# Reading a Minibinder's Interface with KfrB

An asparagine, perched in a short loop between two strands, is the landmark of this site on a KfrB domain-containing protein from Neisseria gonorrhoeae. Every structure and binding outcome here came from a model, and none was measured.

The target: MEAEKQRVLVLNKQHLFETEKDGKWITQAVKPAPANMKPGIYLLHTAKSPQDSVRYEGQIVFQNDSYVYQKTRQSIVTYPCPLSAPVPSVGEVV

The starting 65-residue minibinder: NNYNKSDSEKERIFNAAFARFDKIIKVKPSVKTLKRIVHGIERIMEQKPLEEAEEAALRFVSSLQ

That asparagine is the target's N12, and around it lay the greasy side chains of L9, L11, P39 and I41. The binder met this surface with two helices and their connecting loop. Each step made one replacement in the template, meaning the best design so far.

## 1. D22→H

We began on the binder's first helix, where D22 hydrogen-bonded to the backbone of the target's N12 and rested against P39. With D22→H, the predicted grip loosened sharply. Histidine only grazed N12, probably because its ring could not reproduce the compact carboxylate's bonding geometry.

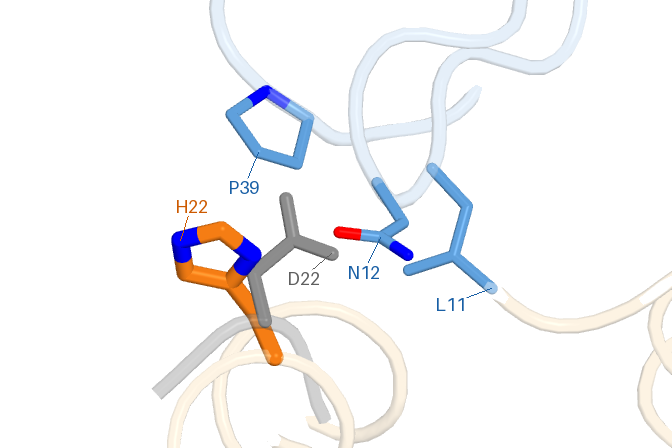
D22→H beside the target's L11, N12 and P39, with the old side chain gray, the new one orange and target residues blue. Each close-up shows one of several predicted models, with close polar atoms joined by dashes; the description keeps to bonds found in a majority of the models.

## 2. F14→L

The binder's F14, also in the first helix, leaned on the target's I41. For F14→L, the model's call was much worse. Leucine still reached I41, but the binder's F18 lost the target's V10. Perhaps the larger ring had helped seat its neighbour.

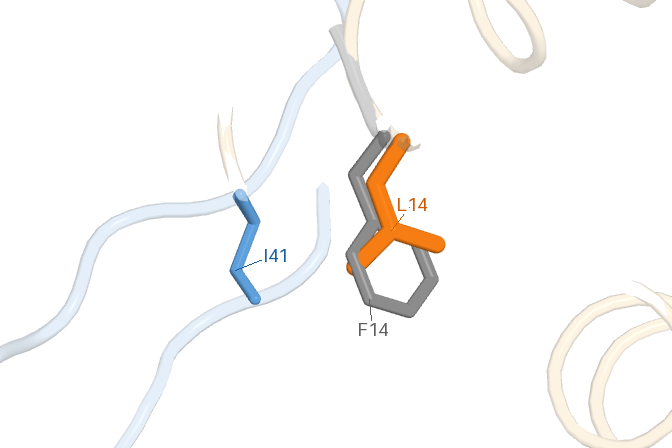
F14→L with the target's I41.

## 3. E42→K

On the binder's second helix, E42 formed a salt bridge with the target's R7. After E42→K, the predicted interface was far less stable. The model could not place this variant reliably, but setting a positive charge opposite arginine would plausibly trade attraction for repulsion.

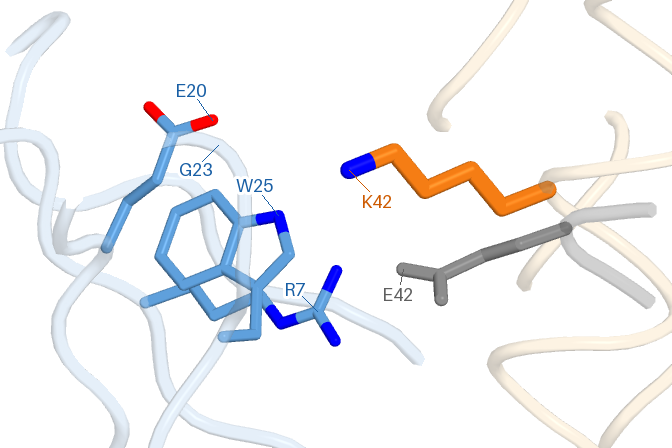
E42→K with the target's R7, E20, G23 and W25.

## 4. K35→Y

Earlier in that helix, K35 hydrogen-bonded to the target's T27. Versus the template, K35→Y was predicted to bind much worse. Tyrosine merely brushed T27, although the binder's L34 picked up the target's L16. A rigid ring was probably a poor substitute for lysine's flexible, charged reach.

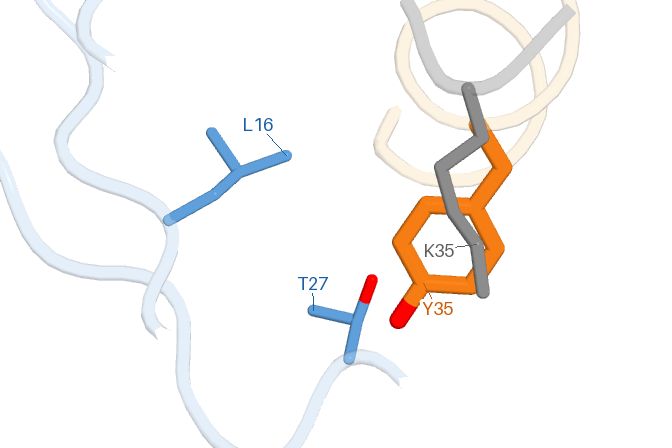
K35→Y with the target's L16 and T27.

## 5. F18→M

Now consider F18, in the binder's first helix, nestled among the target's L9, V10, L11, P39 and G40. Modelled in the complex, F18→M seemed a far weaker binder. Methionine kept only L11 and G40. The binder's L34 lost the target's Q14, while K35 gained a salt bridge to the target's E18. A slender chain apparently could not fill the ring's space.

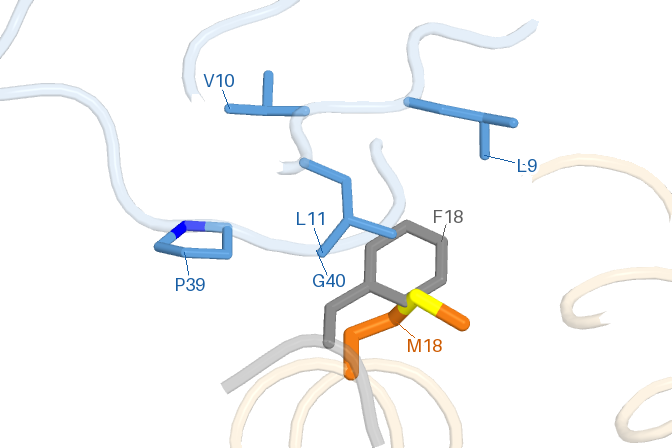
F18→M among the target's L9, V10, L11, P39 and G40.

## 6. K28→N

In the binder's loop, K28 lay against the target's Q14. For K28→N, the computation gave tighter binding, and this became the template. Asparagine hydrogen-bonded to the target's N12, and the binder's L34 also settled against N12, while D7 lost the target's T46. The short amide likely suited this polar turn better than a long lysine.

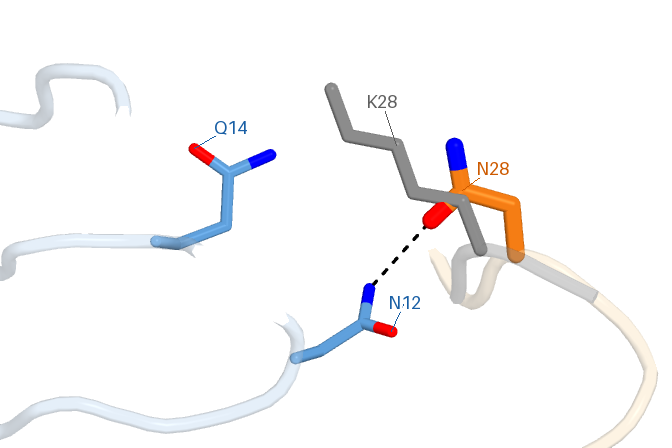
K28→N with the target's N12 and Q14.

## 7. E42→V

We returned to the binder's E42, paired with the target's R7. With E42→V, the modelled grip slackened greatly. Valine found no lasting partner, and the binder's F18 and L34 lost the target's V10 and N12, respectively. Since a neutral residue also suffered, the salt bridge itself seemed to matter.

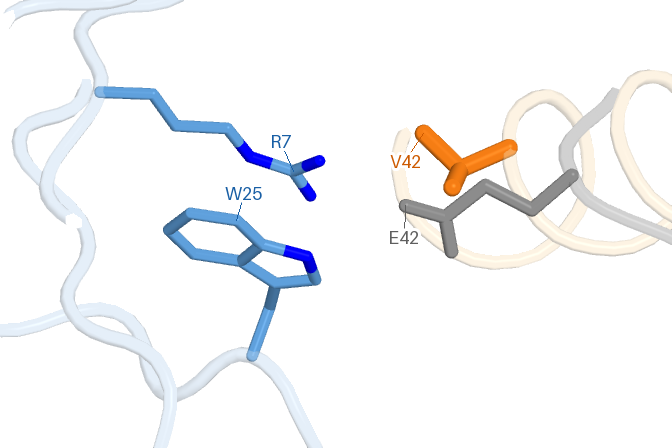
E42→V with the target's R7 and W25.

## 8. D22→L

Next came D22→L, at the binder aspartate that touched the target's P39 and bonded to the N12 backbone. The predicted verdict was much worse. Leucine kept P39 but could not hydrogen-bond. The binder shifted, with E11 gaining a bond to the target's L43 backbone and F18 leaving L9 and V10. The aspartate had probably helped hold the helix in register.

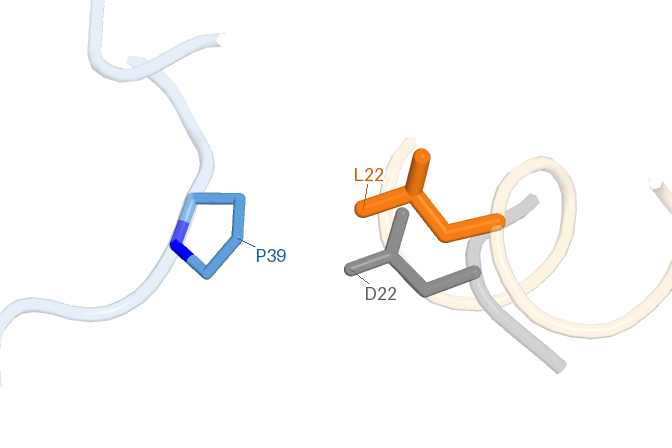
D22→L with the target's P39, the old binder overlaid on the new pose.

## 9. F18→Y

F18→Y added a hydroxyl to the binder ring lodged in the target's L9, V10, L11, P39 and G40 patch. The modelled interface came out far less stable. Tyrosine kept L11 and P39 and bonded to the N12 backbone, but the binder's D22 lost its own bond there, and F21 lost the target's L11. The new bond apparently displaced an existing one and spoiled the packing.

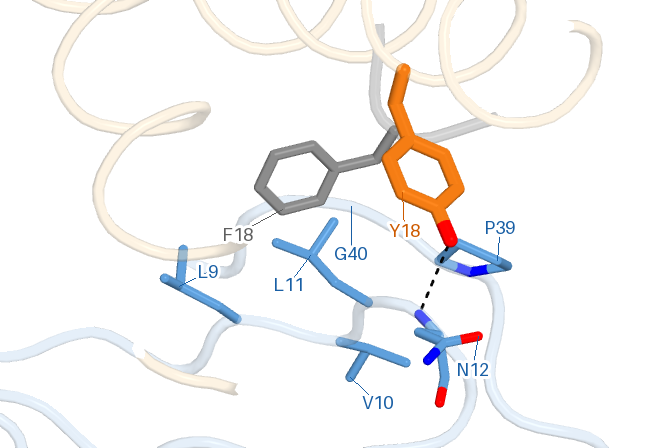
F18→Y among the target's L9, V10, L11, N12, P39 and G40.

## 10. D22→S

D22→S put a small polar residue where the binder's aspartate met the target's N12 backbone and P39. Against the template, it was predicted to bind worse. Serine only skimmed L11 and P39, and the N12 bond was gone. The penalty was milder than for histidine or leucine, perhaps because serine, though too short to bond, crowded nothing.

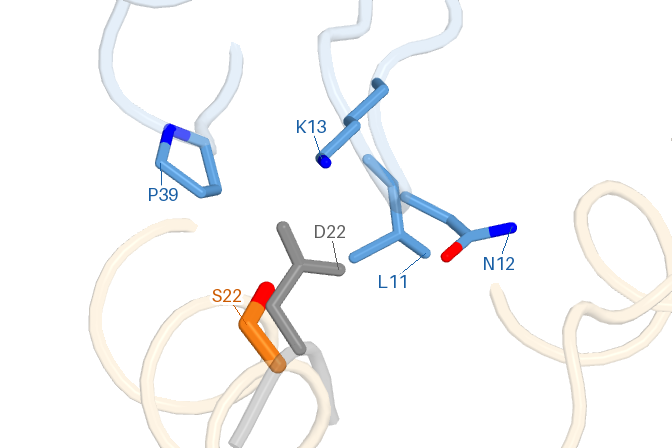
D22→S with the target's L11, N12, K13 and P39.

## 11. F18→W

F18→W enlarged the binder ring that sat among the target's L9, V10, L11, P39 and G40. In the model, this variant looked a much weaker binder. No trustworthy placement emerged, so we can only suspect that the double ring was too big.

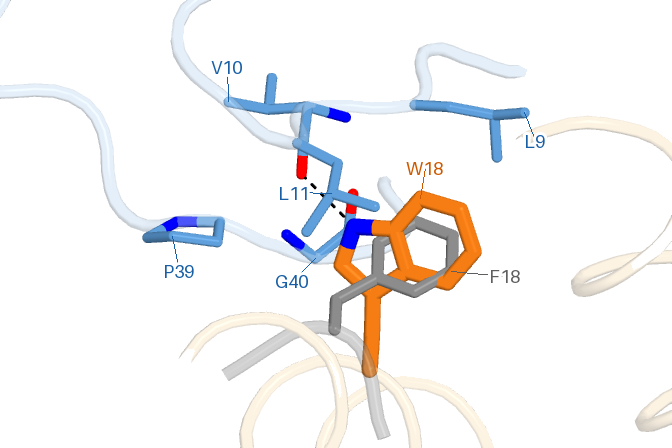
F18→W among the target's L9, V10, L11, P39 and G40.

## 12. D22→R

D22→R reversed the binder's charge beside the target's N12 backbone and P39. Computed binding was far weaker. Arginine kept only P39 and, as with leucine, the binder's F18 came away from L9 and V10. Arginine's side chain donates hydrogen bonds, whereas this position seemingly needed an acceptor.

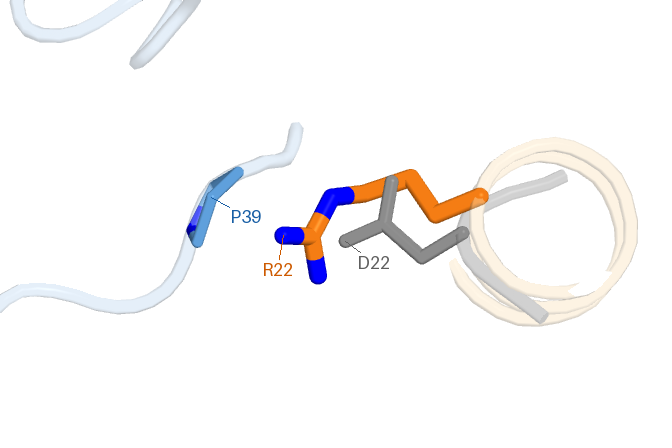
D22→R with the target's P39, the old binder superimposed on the new pose.

## 13. L34→W

In the binder's second helix, L34 rested on the target's L11 and N12. With L34→W, the predicted hold weakened greatly. Yet tryptophan spread across L9, V10, L11, Q14 and L16, even hydrogen-bonding to Q14. Meanwhile the binder's K35 stopped packing against T27, and V38 left L9. The bulk may have propped the helix away from the target.

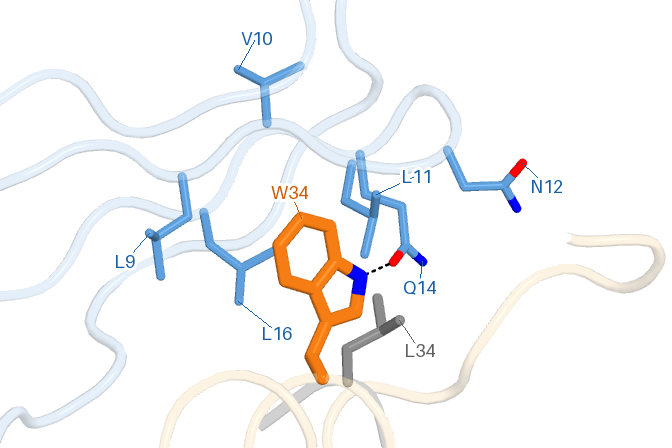
L34→W among the target's L9, V10, L11, N12, Q14 and L16.

## 14. K35→V

The binder's K35 both lay against the target's T27 and hydrogen-bonded to it. For K35→V, the model's call was worse. Valine kept only the packing. The binder's H39 gained bonds to the target's E18 and W25 backbone, but D22 lost its bond to N12. As with tyrosine, lysine's polar tip was probably missed.

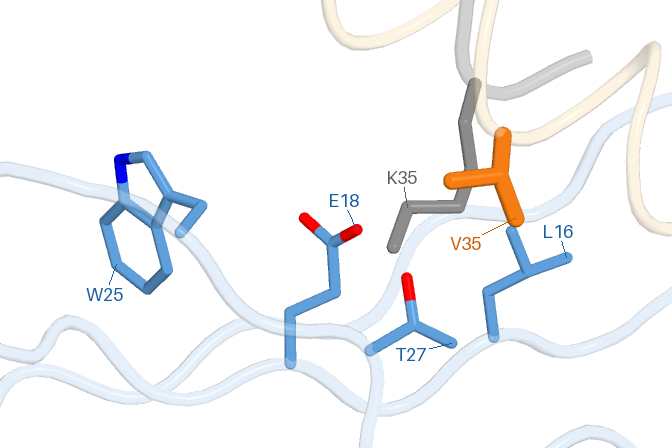
K35→V with the target's L16, E18, W25 and T27.

## 15. P29→M

Back in the binder's loop, P29 sat against the target's N12. After P29→M, the predicted interface was more stable, and this became the template. The backbone of M29 hydrogen-bonded to the target's N12 and Q14. The binder's V27 backbone also bonded to N12, and F21 packed against it, though N28 lost its bond there. Proline lacks a backbone NH and restricts the chain, so removing it may have mattered more than adding methionine.

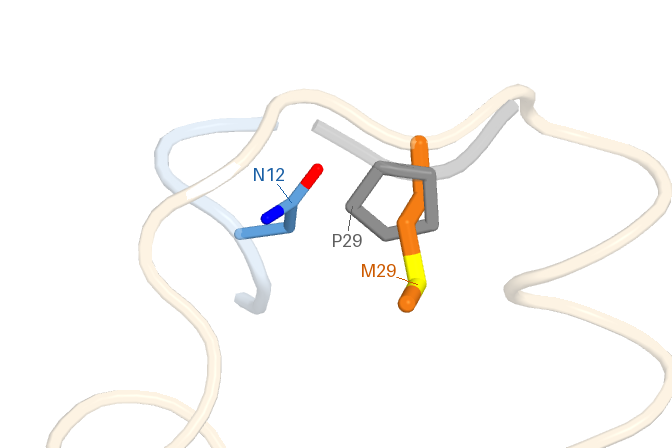
P29→M with the target's N12.

## 16. F14→N

F14→N placed a small amide where the binder's ring leaned on the target's I41. Versus the template, predicted binding was much worse. Asparagine made no persistent contact. The binder's F18 picked up I41, but E11 lost it, and D7 lost the target's L43. Taken with the leucine result, this suggested a need for a broad hydrophobic face.

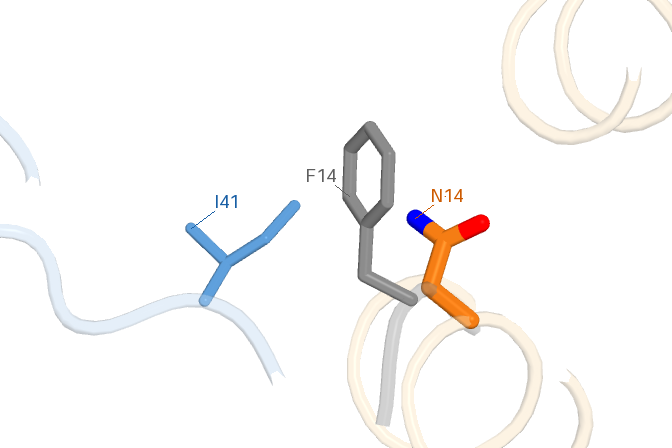
F14→N with the target's I41.

## What this target wants

The best design carried K28→N and P29→M. Its interface was modelled with confidence, and it was predicted to bind far better than the start.

Its sequence: NNYNKSDSEKERIFNAAFARFDKIIKVNMSVKTLKRIVHGIERIMEQKPLEEAEEAALRFVSSLQ

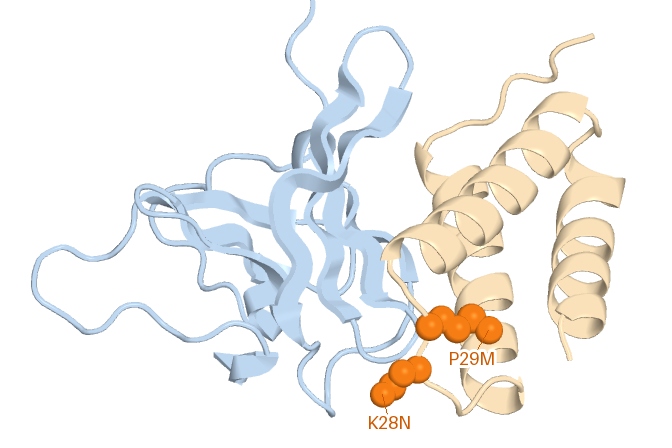
The whole final complex, with the target pale blue, the binder pale orange and the side chains that differ from the start as orange spheres.

So what did the predictions favor? On the binder's first helix, they favored phenylalanine at 14, against the target's I41, and at 18, among L9, L11, P39 and G40. Position 22 wanted aspartate, bonded to the target's N12 backbone.

On the second helix, they favored leucine over tryptophan at 34, lysine at 35 reaching the target's T27 and E18, and glutamate at 42 facing R7. The gains came in the loop, from asparagine at 28 and methionine at 29, which left the binder's backbone bonding to the target's N12 and Q14.

The predictions argued against resizing either phenylalanine or making it polar, giving up the charged side chains at 22, 35 and 42, and adding bulk simply to touch more of the target.